The target is an RNA polymerase ECF-type sigma factor from Bacteroidota, possibly just one domain of it.

Target sequence: MFCRPRCLSSRMDPLTYKKMILPIKDKLYRLAKMMLQTREEAEDALQDVLLKLWDNRQSLGAYRSVEALAMRMTKNQCLNRLKSPQYRRGPDAHGVEVGSGELPPDRSLEVHDSLRLMQRLVEALPPQQQLVVHLRNVEGYSYEEIEEITGMTVNAIRVNLSRARQHLKEQFSRIDNYENQ

Starting nanobody, numbered sequentially along the chain: QVQLQESGGGLVQAGGSLRLSCAASGGTYETPFMAWFRQAPGKAREFAAGIRVRNGYTDYEDSVKGRFTISRDNAKNTMYLQMNSLKPEDTAVYYCAAIVREYSDDDDNAKPVLYWGKGTQVTVSS

All structures and verdicts on binding here come from computation, not experiment.

The first mutant, I99L, is expected to hurt binding. In the starting design, Ile99 of CDR3 packs against the target's helical residues Arg120 and Leu121, whereas the leucine mutant cannot be placed reliably. The two side chains are equally large, so the site may prefer one that branches at the β-carbon, next to the backbone.

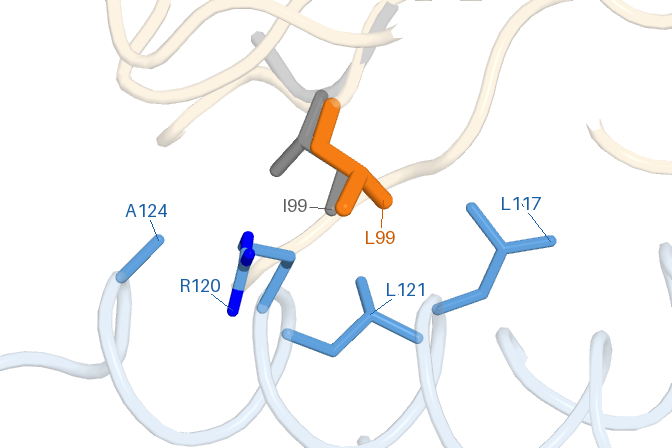
I99L beside target Leu117, Arg120, Leu121 and Ala124, with the old side chain gray, the new one orange and the target's residues blue. These views use one predicted model apiece and draw its polar contacts as dashes; some don't hold up in repeat predictions, and the text doesn't count them.

P112A, also in CDR3, is expected to make little difference. The proline lies against the target's Leu121, Ala124, Leu125 and His167. Alanine keeps only the Ala124 contact and a backbone hydrogen bond to His167. The nanobody shifts, its Glu61 losing a salt bridge to target Arg116 while its Arg101 gains a hydrogen bond to the backbone of Ala124. Gains and losses may cancel, and proline stays.

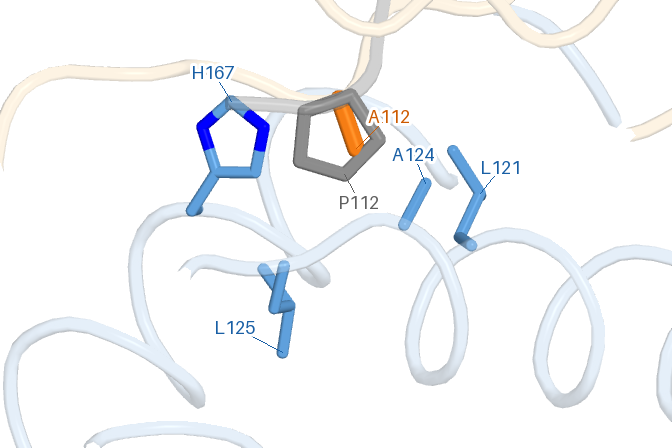
P112A with target Leu121, Ala124, Leu125 and His167.

N109S is expected to hurt. Asn109 of CDR3 rests on Pro126 in a target loop, and the serine mutant has no dependable pose. The shorter side chain may fail to reach, although one contact is a thin explanation.

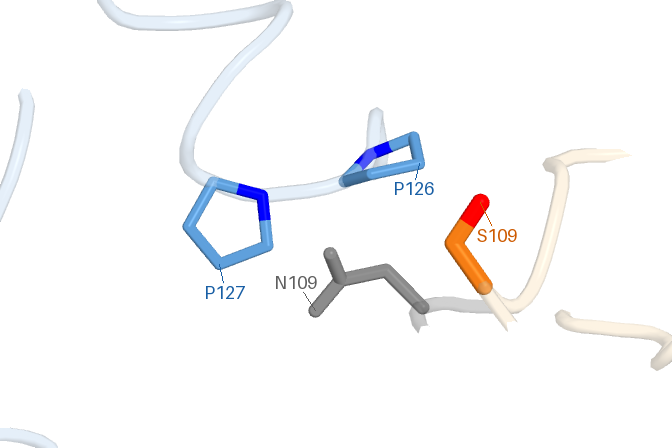
N109S near target Pro126 and Pro127.

The CDR1 mutation F33W is expected to help, and this mutant becomes the incumbent. Tryptophan meets the same target residues as phenylalanine, Leu117 and Arg120, but its broader ring plausibly covers more of the leucine and of the arginine's hydrocarbon stem. In the shifted pose, nanobody Asn74 touches target Pro91, Arg101 bonds to the target backbone at Ala124, and Glu61 gives up its salt bridge. The last two changes also accompanied P112A, which suggests that they alone do not account for the gain.

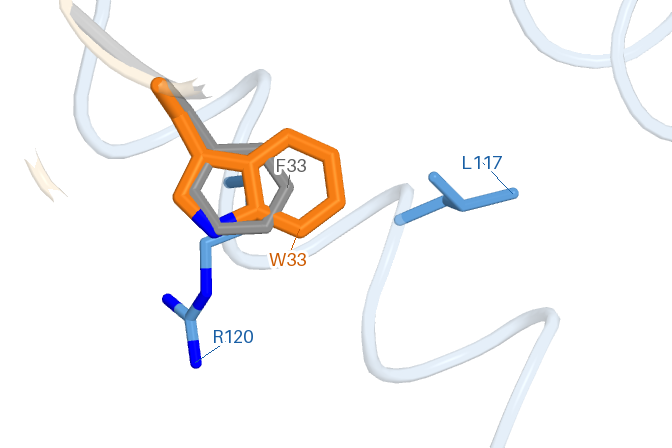
F33W with target Leu117 and Arg120.

L114Y is expected to hurt badly. Leu114 of CDR3 packs against the target's Leu117 and Ile175 while its backbone hydrogen-bonds to Gln171. With tyrosine, no convincing complex emerges. A long, flat ring with a polar tip probably fits poorly where leucine nestles between two aliphatic side chains.

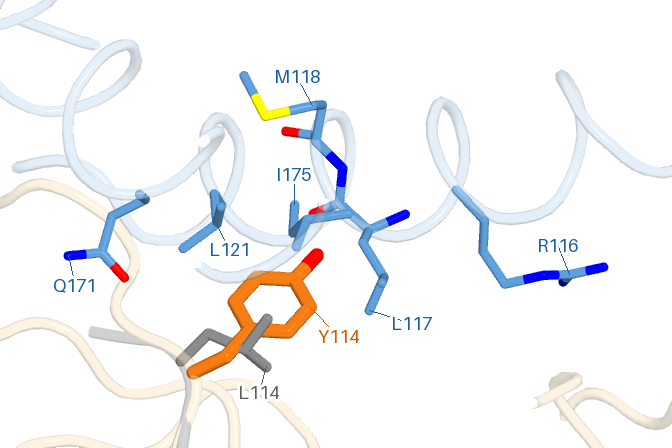
L114Y among target residues including Leu117, Leu121, Gln171 and Ile175.

In CDR2, N55G is expected neither to help nor to hurt. The asparagine leans on target Thr38, which glycine only grazes. This loop contact appears to be worth little, and the incumbent stands.

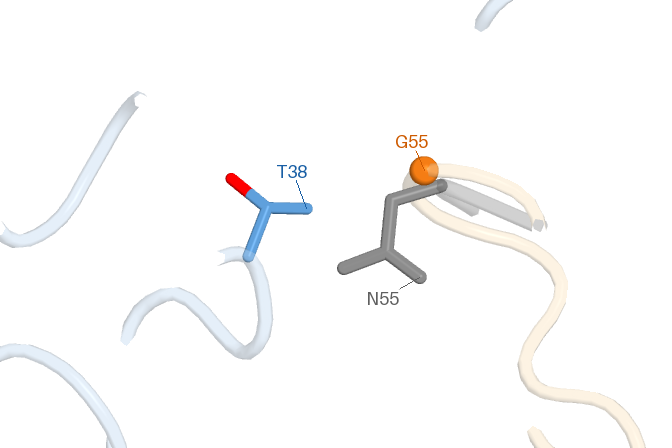
N55G beside target Thr38.

The double mutant Y57R/I99T is also predicted to bind about as well as the incumbent. Tyr57 of CDR2 touches target Thr38, but arginine finds no lasting partner. Threonine, β-branched like isoleucine, preserves the packing on target Arg120 and Leu121. As the pose shifts, the nanobody's Arg101 gains hydrogen bonds to the backbone of Glu123 and Leu125, and its Pro112 loses the bond to His167. The two mutations could be individually neutral or could offset each other, and neither is kept.

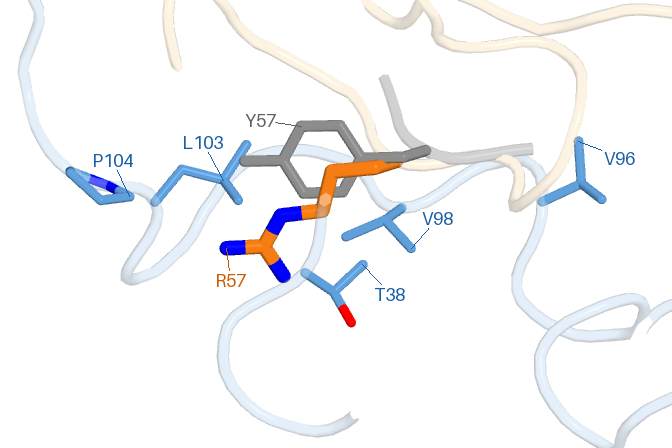
Y57R near target Thr38, Val96, Val98, Leu103 and Pro104.

I99F/R101G is expected to hurt severely. In the incumbent, Ile99 sits against target Arg120 and Leu121, while its CDR3 neighbor Arg101 touches Ala124 and bonds to its backbone. The mutant has no trustworthy pose. Phenylalanine may crowd the helix, and glycine removes a hydrogen-bonding side chain while loosening the loop, but the blame cannot be divided between them.

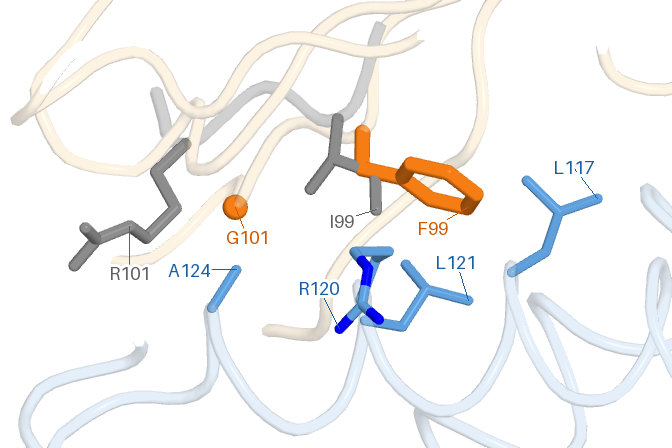
I99F/R101G with target Leu117, Arg120, Leu121 and Ala124.

I99V/S104I is expected to help and replaces the incumbent. Valine retains the contacts with target Arg120 and Leu121, whereas CDR3 position 104 has no persistent contact as either serine or isoleucine. Nanobody Arg101 adds a hydrogen bond to the backbone of Glu123, although Asn74 leaves Pro91 and Pro112 loses its bond to His167. Valine fits the proposed preference for β-branching, but Ile104 could influence the loop's shape, so the credit belongs to the pair.

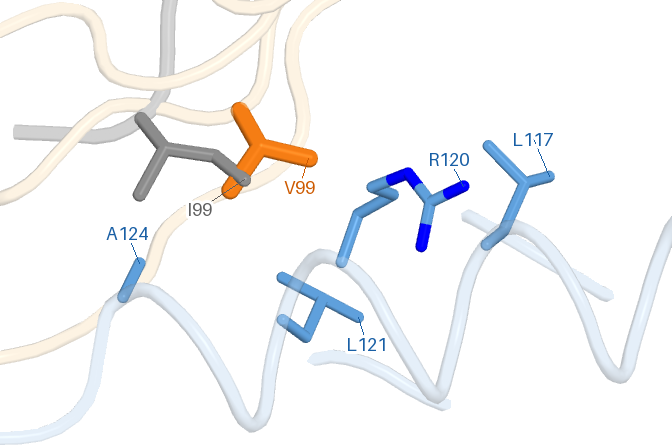
I99V beside target Leu117, Arg120, Leu121 and Ala124.

No appreciable change is expected from G56I. This CDR2 glycine only brushes the target's Pro91 and Val98, and isoleucine makes no consistent contact. Added hydrophobic bulk seems to offer nothing without a surface to settle on, and glycine remains.

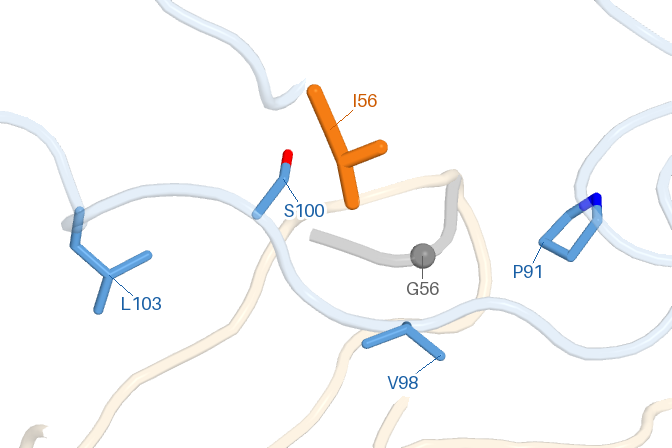
G56I near target Pro91, Val98, Ser100 and Leu103.

A110T is expected to help, giving a new incumbent. Like alanine, threonine at this CDR3 position scarcely reaches target Pro126 and His167. The pose shifts, however, and the neighboring nanobody residue Lys111 forms a salt bridge with target Glu170. The benefit is probably indirect, with threonine favoring a loop arrangement that brings the opposite charges together.

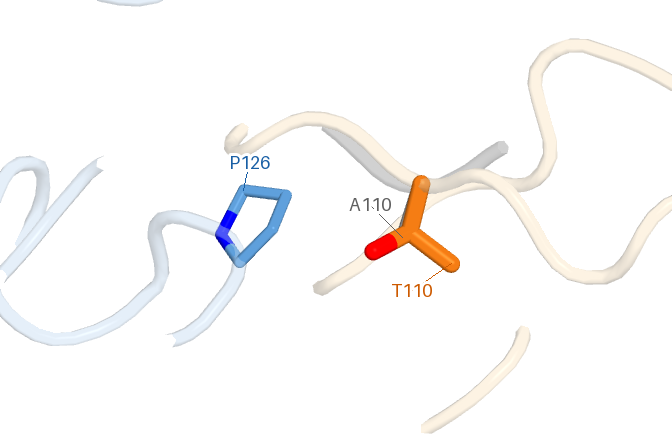
A110T next to target Pro126.

L114A is expected to hurt greatly. The nanobody's Leu114 now packs against target Leu117, Arg174 and Ile175, with backbone hydrogen bonds to Gln171 and Arg174. The alanine mutant cannot be positioned with confidence. Alanine could in principle make the same backbone bonds, so lost side-chain packing is the likelier cause. Together with L114Y, this suggests a site closely matched to leucine's size and shape.

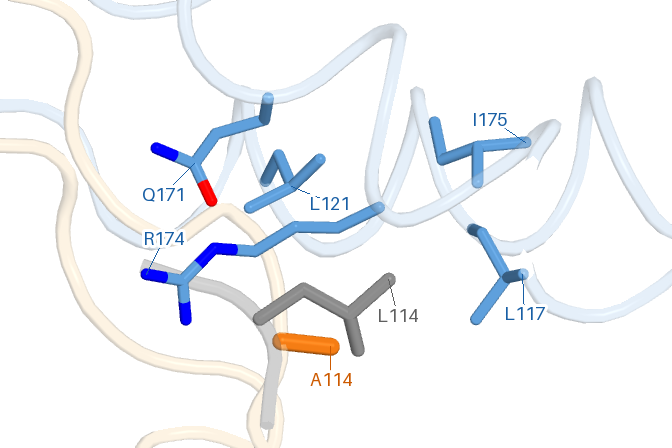
L114A among target Leu117, Leu121, Gln171, Arg174 and Ile175.

V113P, too, is expected to hurt a great deal. Val113 of CDR3 lies against target Gln171, and the proline mutant finds no reliable pose. Proline removes a backbone NH and restricts the chain directly after the nanobody's Pro112, which may pull the adjacent Leu114 out of place.

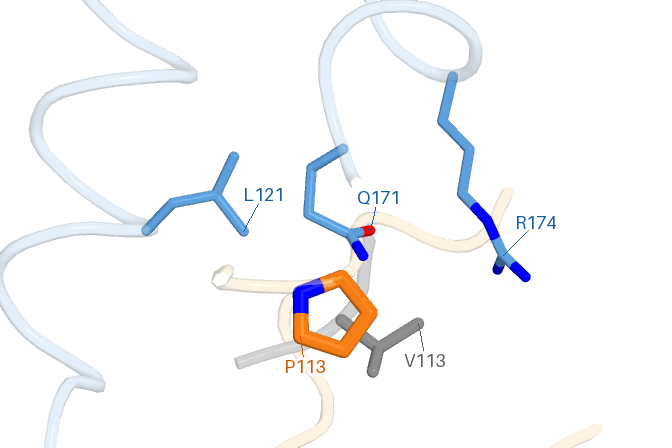
V113P with target Leu121, Gln171 and Arg174.

R52Y leaves predicted binding essentially unchanged. Arg52 of CDR2 touches target Gln37 and forms a salt bridge with Glu123, but it also sits near the positive charges of Lys33 and Arg120. Tyrosine packs against and hydrogen-bonds to both Arg120 and Glu123. These contacts and the relief of repulsion apparently balance the lost salt bridge, so the incumbent keeps its arginine.

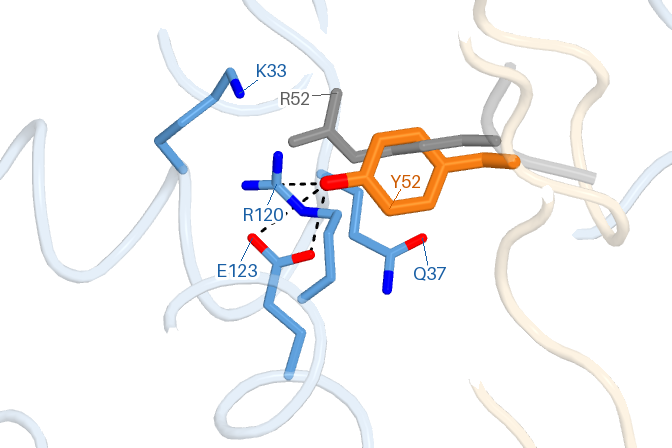
R52Y with target Lys33, Gln37, Arg120 and Glu123.

R101L is expected to hurt sharply. Arg101 of CDR3 touches target Ala124 and hydrogen-bonds to the backbone of Glu123 and Ala124, while leucine holds no stable contact. The nanobody shifts, its framework Arg45 losing a hydrogen bond to Tyr178 and its Pro112 parting from His167. Arginine probably anchors the loop by donating hydrogen bonds to carbonyls at the end of the target helix, which a hydrocarbon side chain cannot do.

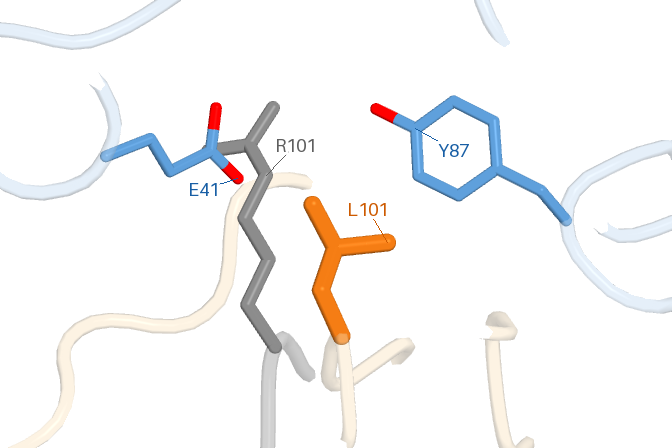
R101L in the mutant's pose, with target Glu41 and Tyr87.

The best design overall carries F33W, I99V, S104I and A110T. It is expected to bind far better than the starting nanobody, although its modelled interface is only moderately confident.

Final sequence: QVQLQESGGGLVQAGGSLRLSCAASGGTYETPWMAWFRQAPGKAREFAAGIRVRNGYTDYEDSVKGRFTISRDNAKNTMYLQMNSLKPEDTAVYYCAAVVREYIDDDDNTKPVLYWGKGTQVTVSS

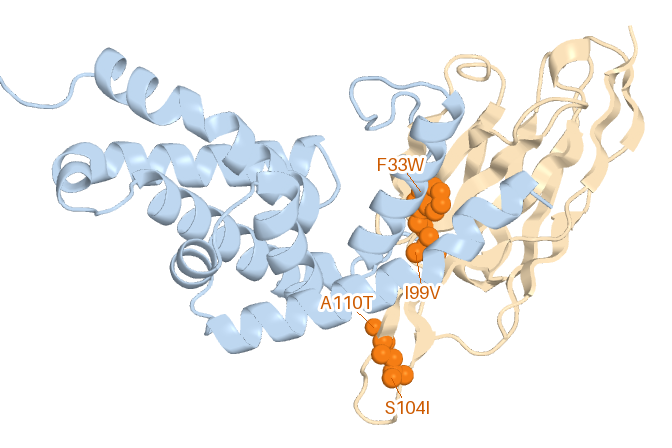
The final complex, with the target pale blue, the nanobody pale orange and the side chains that differ from the start as orange spheres.

For this target, the predictions favor close hydrophobic packing on the helical surface formed by Leu117, Arg120, Leu121 and Ile175. The nanobody is best served by a broad aromatic ring at position 33, a compact β-branched residue at 99 (valine, tested only together with Ile104) and leucine at 114. Around this core, they favor arginine at 101 for the target backbone at Glu123 and Ala124, and threonine at 110, which accompanies the salt bridge from Lys111 to target Glu170. The framework also contacts the target, with Phe37 and Trp116 on Leu117 and Phe47 on Arg116, though these positions are untested.

The predictions argue against leucine at 99 or 101, the Phe99 and Gly101 combination, serine at 109, proline at 113, and tyrosine or alanine at 114. Alanine at 112 and the single mutations tried at CDR2 positions 52, 55 and 56 are tolerated but bring no expected gain.